# Minibinder variants against a universal stress protein

The target was a universal stress protein from Pseudomonadota, possibly a single domain of the full protein.

Target sequence: MYKHILVALDGSDTSDLALQEAIKLAREMESQLRIVHVVDFAAPNWDTEFINVVEILEAMSKSGEAILNKASSVALEAGITAETRLMKIESLGQRINEAIAEEADKWPADLIVLGTHGRRGFSHLLQGSVAEGVVRVATKPVLLIRGK

Starting minibinder, 67 residues: PPFFSPVKDPDVYVDWIVNEDENGHLVPETEEDEARADELLGDDAAFVVIPAERLGPDRYRIIIAPR

Structure prediction before any mutation:
């Protein structure tokens, strides 16, 4: 029985599938649902671009909030009042998968729900994804939802 | 052994050993384990990965089960 379900979204169709499964589980088990999105403020190469840093960060935040607002509305339409959290990576060396795993430990989550690509072969399914990084570092079970 | 469900049939899950390669990707130690995981999961859109044991800095035991 999962009481605390954490789902991480990136705005893709695959992460939308993960959201739908997380909502379904939260209804079936009467769980609390937390929806997160991670914005990587350290990812752009600021050393070679000296213009409009504040504007770029604001756009990334606005895009992330839009993802979370849409997801919250989808959950509410399905009868779930979910918490949302925009997570921001501001340090070099911190990765998205580490931020997700850390949030799961702190809340705490009983289950992490993520989307992954739909390639056949389990090893191909994980390669190059945030899901692979989370599986590597998480201490909690990870439900993976395969895209098309 | 399954972490979430009391599963009586061992064919419902795969107990894998995976290694982290030089690029950070998790690679199964055997082709047999990969094939078994694919057979178990089939066309299912959802599955659970349970971290079962850390065996070394680059080596892990995981359990893969259908939802």
């Amino acid at each position: 029985m999962y009481k605390h379900i954490l789902v991480a979204l990136d705005g893709s169709d695959t992460s939308d599938l993960a959201l739908q499964e997380a909502i379904k589980l939260a209804r079936e088990m009467e769980s609390q649902l937390r929806i997160v999105h991670v914005v990587d403020f350290a990812a752009p190469n600021w050393d070679t671009e000296f213009i409009n840093v504040v504007e770029i960060l604001e756009a990334m935040s606005k895009s992330g909030e839009a993802i979370l607002n849409k997801a919250s509305s989808v959950a509410l339409e399905a009868g779930i009042t979910a918490e949302t959290r925009l997570m921001k990576i501001e340090s070099l060396g911190q990765r998205i998968n580490e931020a997700i795993a850390e949030e799961a430990d702190k809340w705490p989550a009983d289950l992490i729900v993520l989307g992954t690509h739909g390639r056949r072969g389990f090893s191909h399914l994980l390669q190059g994804s945030v899901a692979e990084g989370v599986v590597r570092v998480a201490t909690k079970p990870v439900l993976l939802i395969r895209g098309k | 052994p399954p972490f979430f469900s009391p599963v009586k049939d061992p064919d419902v899950y795969v107990d894998w050993i995976v290694n982290e390669d030089e690029n950070g990707h998790l690679v199964p130690e055997t082709e047999e384990d990969e094939a078994r995981a694919d057979e178990l999961l089939g066309d299912d859109a959802a599955f659970v990965v349970i971290p079962a044991e850390r065996l070394g800095p680059d080596r892990y035991r995981i359990i893969i089960a259908p939802r």

The site centred on the target strand running from Val142 to Arg146. It also took in a helix bearing Glu132, Val135 and Arg136, the region around Phe122 and Ser123, and Tyr2 near the N-terminus. In the starting design, binder Ala45, Phe47 and Val49 paired with the target strand through backbone hydrogen bonds, while binder Glu20 formed a salt bridge with target Arg136.

All structures and effects described here came from computational assessment of the interface, with nothing measured in the laboratory. Each candidate was built from the current lead, meaning the best design up to that point, and compared with it.

## Leu26Arg + Glu34Asn

Computed binding held level with Leu26Arg + Glu34Asn, so the starting design remained the current lead. Arg26 formed a salt bridge with target Glu132 but gave up leucine's backbone hydrogen bond to that residue and its contact with target Arg136. Asn34 kept a hydrogen bond to target Ser123 and added bonds to the nearby backbone. Binder Gly24 and His25 lost their hydrogen bonds, so gains and losses may have cancelled.

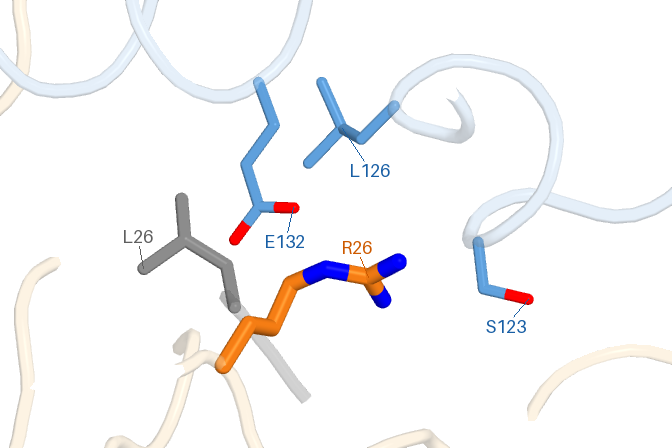
Leu26Arg, with the old binder laid onto the new pose, the old side chain in gray, the new one in orange, and target Ser123, Leu126 and Glu132 in blue. Only one of the repeated predictions is pictured each time, with dashes for its possible hydrogen bonds; the discussion ignores those that don't recur across predictions.

## Glu34His + Ala37Leu

Glu34His + Ala37Leu was predicted to leave binding about the same and was set aside. In the binder's second helix, His34 lost the hydrogen bond to target Ser123, while the larger Leu37 reached target Phe122. That ring also gained binder Val18 and Pro28 as neighbours but lost Trp16 and Phe47, suggesting that hydrophobic contact was merely redistributed.

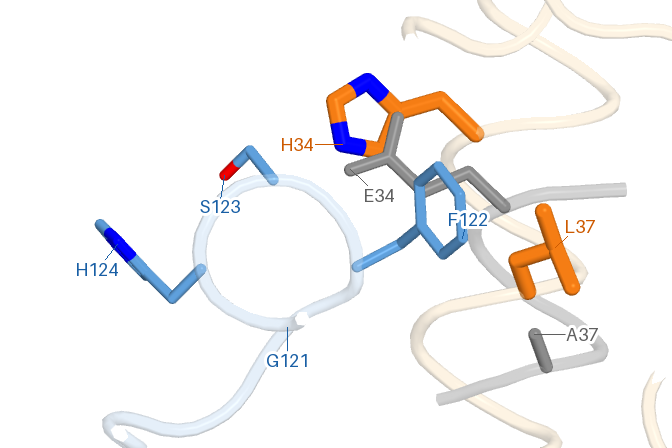
Glu34His + Ala37Leu beside target Gly121, Phe122, Ser123 and His124.

## His25Gln

His25Gln made no appreciable difference to computed binding and was not kept. Histidine, on the binder's second strand, had touched target Gln127 and hydrogen-bonded to Glu132. Glutamine simply rested against Glu132, so the bond was either dispensable or offset by small shifts elsewhere.

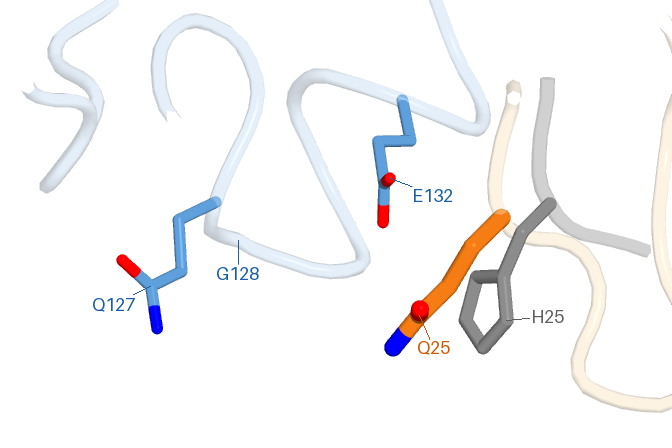
His25Gln near target Gln127, Gly128 and Glu132.

## Asp44Ala

With Asp44Ala, computed binding went up, and this candidate became the current lead. The aspartate, in a binder loop, had only grazed target Arg146 despite their opposite charges. Alanine made a backbone hydrogen bond to that arginine, and binder Ala37 came against target Phe122. The small, neutral side chain may have let the loop settle closer.

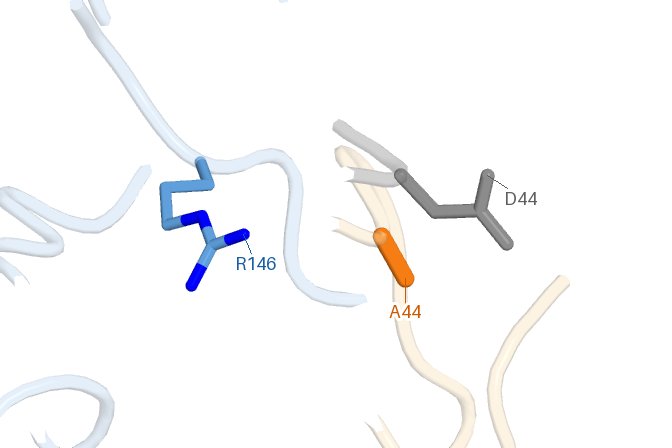
Asp44Ala next to target Arg146.

## Pro6Leu

Pro6Leu was predicted to boost binding and was carried forward. Proline in the binder's first helix had contacted target Tyr2, and leucine kept that contact while extending to target Leu111. Its longer nonpolar side chain probably covered more of this hydrophobic patch.

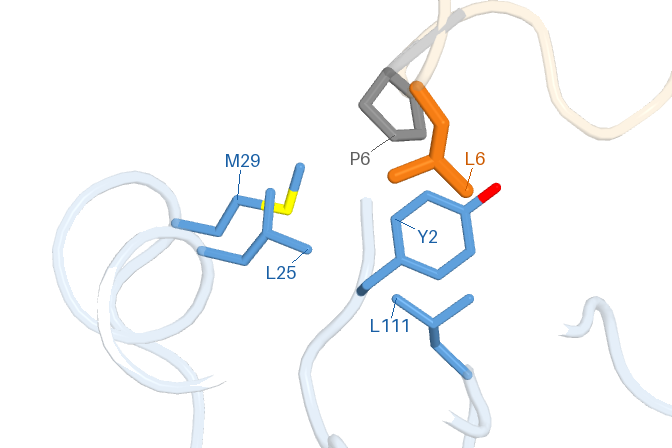
Pro6Leu among target Tyr2, Leu25, Met29 and Leu111.

## His25Thr + Ala45Tyr

Computed binding went down for His25Thr + Ala45Tyr, and the pair was dropped. The shorter Thr25 touched target Gln127 but no longer reached Glu132, losing the hydrogen bond. Tyr45 preserved the backbone pairing with target Arg146 without finding a partner for its ring. Either change could have been responsible.

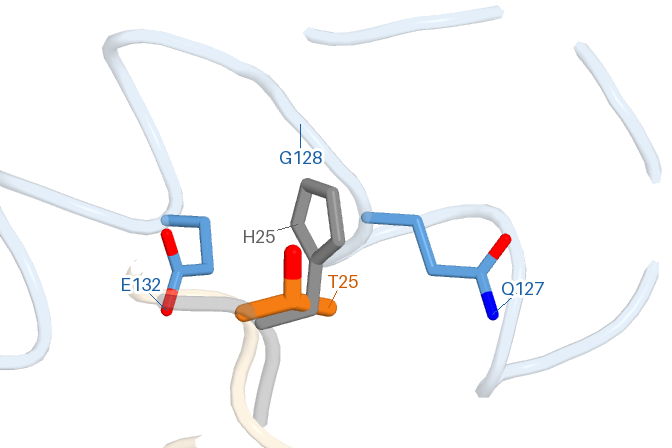
His25Thr with target Gln127, Gly128 and Glu132.

## Leu26Phe + Ala46Tyr

Leu26Phe + Ala46Tyr was predicted to diminish binding, leaving the current lead in place. Phe26 retained the interactions with target Glu132 and met Arg136, while Tyr46, on the binder's third strand, reached target Glu21 and Ile145. Binder Glu20, however, no longer lay snugly against Arg136. The added rings may have crowded the interface, though the contacts do not establish this.

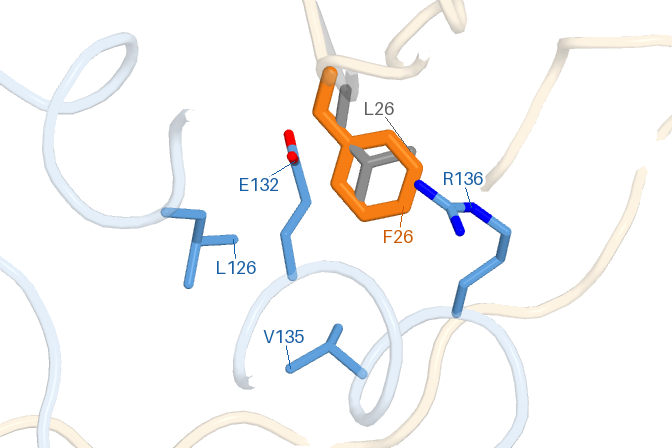
Leu26Phe alongside target Leu126, Glu132, Val135 and Arg136.

## Phe47Tyr

Predicted binding stayed roughly where it was with Phe47Tyr, which was not adopted. Tyrosine maintained the backbone pairing with target Leu144 and the contact with Leu125, but exchanged target Arg146 for Phe122 as a neighbour. Binder Gly42 also lost its hydrogen bond to Arg146. The position appeared to accept either aromatic ring.

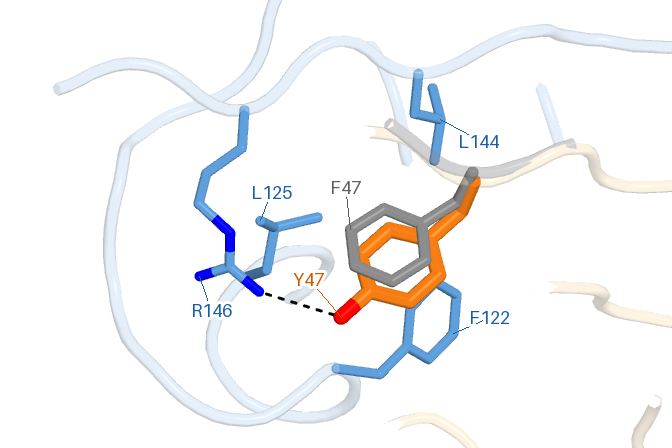
Phe47Tyr amid target Phe122, Leu125, Leu144 and Arg146.

## Trp16Tyr + Ile50Gln

Trp16Tyr + Ile50Gln sent computed binding up, and both changes entered the current lead. On the binder's first strand, Tyr16 lay against target Phe122 as tryptophan had. In the loop after the third strand, Gln50 lost isoleucine's contact with target Pro141. A smaller ring may have fitted better, or a polar residue may have suited the loop, but neither change was tested alone.

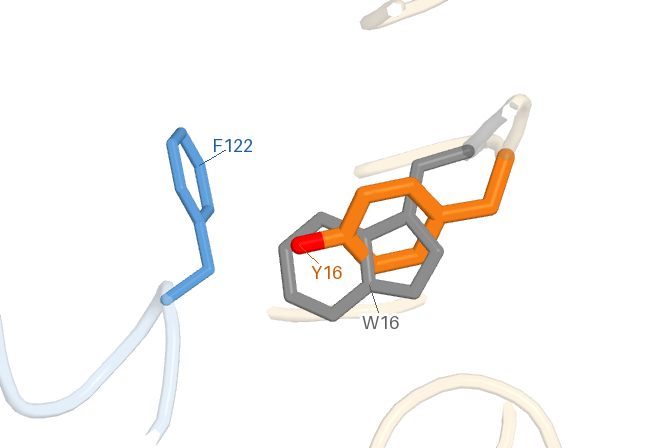
Trp16Tyr beside target Phe122.

## Glu20Arg + His25Arg

Glu20Arg + His25Arg had little net effect on predicted binding and went no further. Arg20 traded the salt bridge with target Arg136 for one with Glu132, while placing its positive charge close to Arg136. Arg25 left target Glu132 for Gln127 and a hydrogen bond to Ser123, and binder Leu26 lost its backbone bond to Glu132. The new polar interactions seemingly just replaced the old.

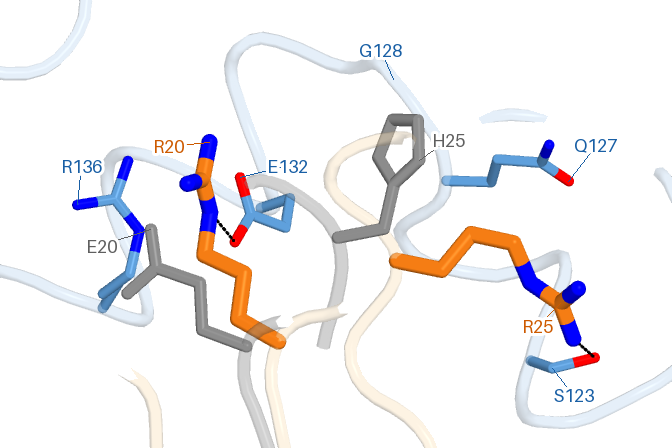
Glu20Arg + His25Arg with target Ser123, Gln127, Glu132 and Arg136.

## Leu6Ile + Pro51Thr

For Leu6Ile + Pro51Thr, computed binding went down, and neither change was retained. Ile6 touched the same target residues as leucine, Tyr2 and Leu111. Thr51 hydrogen-bonded to the backbone of target Val135 but abandoned proline's seat on the Thr139 to Pro141 loop. Although binder Gln50 moved onto that loop, Phe47 and Val49 lost some contact with the target strand. This points toward position 51 without isolating it.

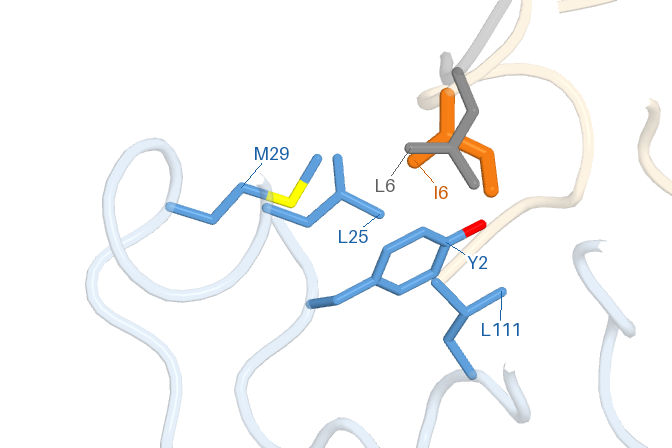
Leu6Ile among target Tyr2, Leu25, Met29 and Leu111.

## Leu26Arg

On its own, Leu26Arg was predicted to diminish binding sharply and was discarded. Arginine lost both the backbone hydrogen bond and the close contact with target Glu132, lying instead against the like-charged Arg136, which parted from binder Tyr60. The same change had been tolerated alongside Glu34Asn in the starting design, perhaps because there it formed a salt bridge with Glu132 and Asn34 added hydrogen bonds.

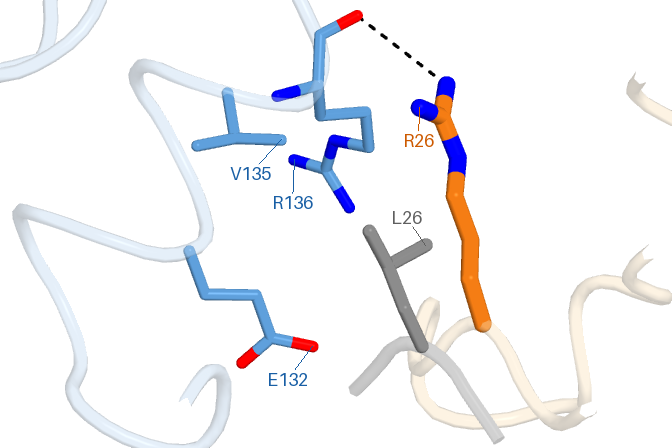
Leu26Arg near target Glu132, Val135 and Arg136.

## Pro51Ile + Tyr60Phe

Computed binding went down steeply with Pro51Ile + Tyr60Phe, so the current lead stood. The binder adopted a different pose, in which both new side chains met target Leu143. Previously, Pro51 had sat on the target's Thr139 to Pro141 loop, and Tyr60, on the fifth strand, against target Arg136. One or both original residues probably helped to set the binder's orientation.

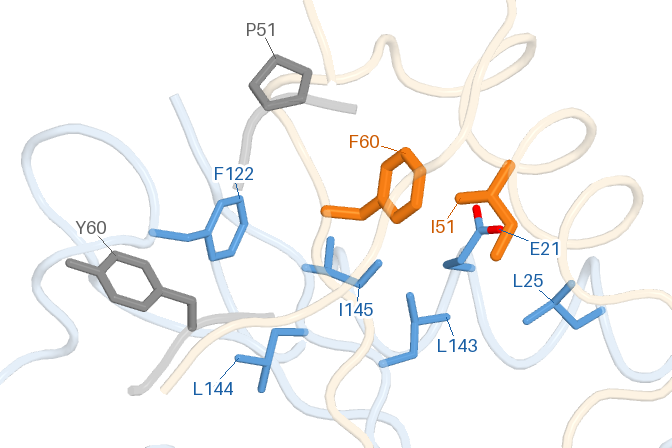
Pro51Ile + Tyr60Phe, with the old binder superimposed on the new pose, near target Glu21, Phe122, Leu143 and Ile145.

## Leu6Gly + Leu26Val

Leu6Gly + Leu26Val lowered predicted binding and was left behind. Lacking a side chain, Gly6 only brushed target Tyr2 and Met29 and no longer reached Leu111. Val26 kept the backbone bond to target Glu132 and added contact with Arg136, although binder His25 drew back from Glu132. Uncovering the hydrophobic patch was a plausible cause, but valine may have contributed.

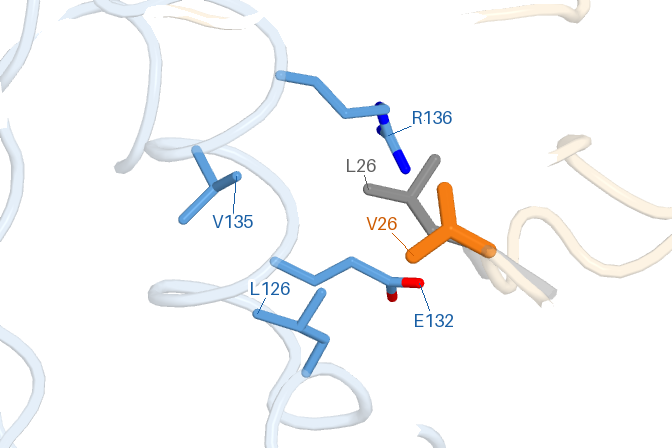
Leu26Val with target Leu126, Glu132, Val135 and Arg136.

## Tyr16Phe + Glu34Thr

Together, Tyr16Phe + Glu34Thr were predicted to boost binding, and the candidate took over as the current lead. Phe16 stayed against target Phe122, whereas Thr34 lost the hydrogen bond to target Ser123 and had no lasting partner. A ring without a hydroxyl may have suited the nonpolar surroundings, but the contacts neither explain the gain nor assign it to one change.

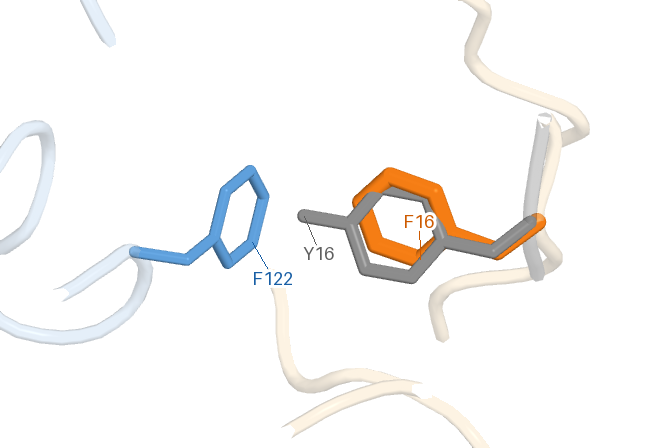
Tyr16Phe next to target Phe122.

## Ala45Lys

Ala45Lys left computed binding essentially unchanged and was not taken up. Both residues paired with target Arg146 through the backbone, an interaction that needs no particular side chain. Elsewhere, binder Arg67 came near the like-charged target Lys24, with no evident net cost.

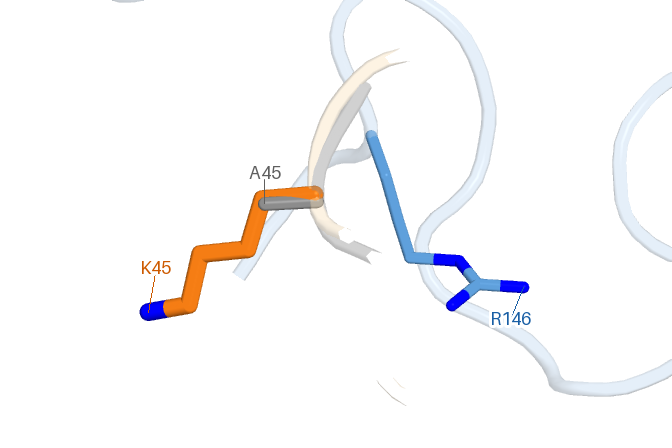
Ala45Lys beside target Arg146.

## Asp9Asn + Glu20Arg

The Asp9Asn + Glu20Arg candidate was about equal to the current lead in predicted binding and did not replace it. Binder position 9, in a loop, had no stable contact with the target in either form. Arg20 still lay along target Arg136, but the salt bridge disappeared, as did binder Gly24's hydrogen bond to that residue. As before, the charge pair did not appear essential.

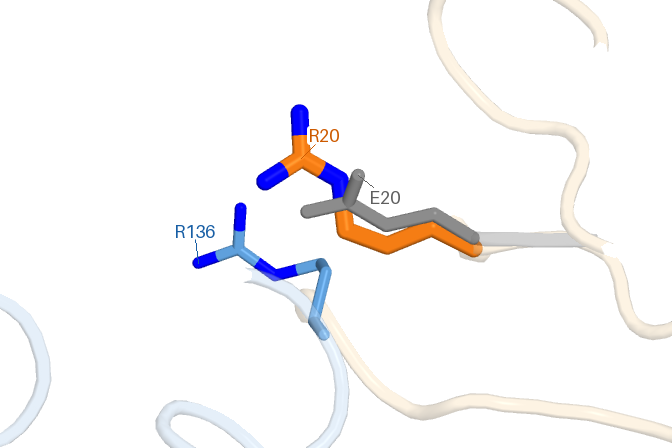
Glu20Arg alongside target Arg136.

## Pro28Ala

Computed binding was steady after Pro28Ala, and proline was retained. This second-strand proline had rested against target Phe122, which alanine scarcely reached. With several other binder residues around the ring, that contact probably counted for little.

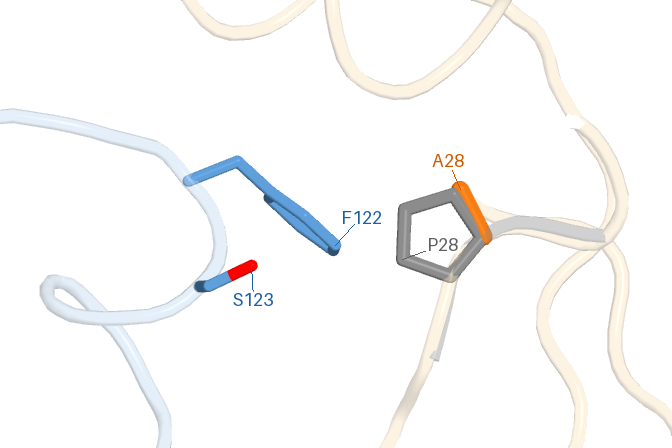
Pro28Ala near target Phe122 and Ser123.

## Ser5Phe + Ile62His

Ser5Phe + Ile62His was predicted to diminish binding greatly and was rejected. Phe5, in the first helix, found no consistent partner, and His62, on the fifth strand, only skimmed target Val135, as isoleucine had. The losses lay elsewhere: binder Leu6 left target Tyr2 and Leu111, and binder Ala37 left target Phe122. Either change may have disturbed the binder's own structure and so displaced those residues.

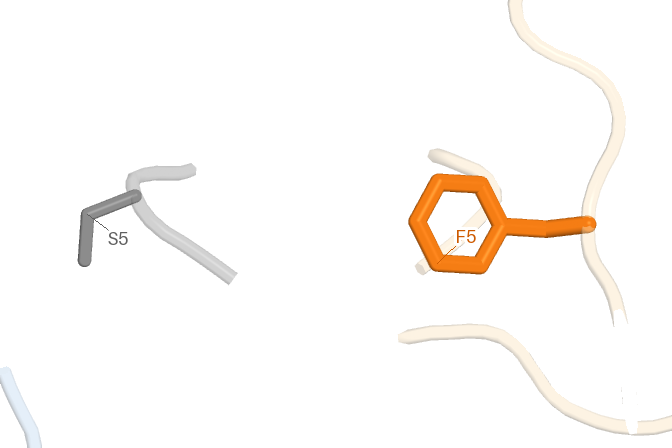
Ser5Phe, with the old binder laid onto the new pose and no target residue close enough to be drawn.

## The overall best design

The Tyr16Phe + Glu34Thr candidate ranked highest, with computed binding far above that of the starting design. Relative to the start, it carried Pro6Leu + Trp16Phe + Glu34Thr + Asp44Ala + Ile50Gln, and its interface was predicted with confidence.

Final sequence: PPFFSLVKDPDVYVDFIVNEDENGHLVPETEEDTARADELLGDAAAFVVQPAERLGPDRYRIIIAPR

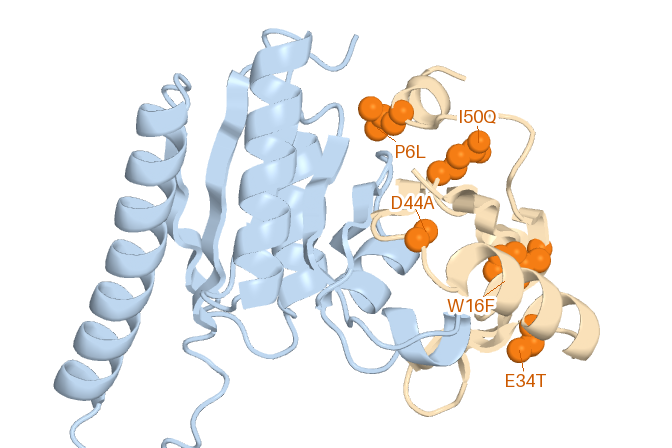
The whole final complex, with the target in pale blue, the binder in pale orange and the side chains that differ from the start as orange spheres.

## What the target wants from a binder

The predictions favored backbone pairing along the target's Val142 to Arg146 strand, supplied by binder positions 45, 47 and 49. Alanine was preferred to aspartate at 44, position 45 accepted alanine or lysine, and position 47 accepted phenylalanine or tyrosine.

Around that strand, they favored well-fitted nonpolar side chains: leucine at binder position 6 against target Tyr2 and Leu111, an aromatic ring at 16 against target Phe122, and proline at 51 on the target's Thr139 to Pro141 loop. Smaller rings at 16 came with gains, though only in company with Gln50 or Thr34. At the target helix bearing Glu132 and Arg136, the best design kept binder Leu26, with its backbone hydrogen bond, and Tyr60.

Rearranging charges and side-chain hydrogen bonds at binder positions 20 and 25 brought no predicted gain. The clearest single change to avoid was arginine at 26 without compensating contacts. The predictions also disfavored paired changes that removed the side chain at 6, replaced Pro51, added rings at 26, 45 or 46, or combined Phe5 with His62.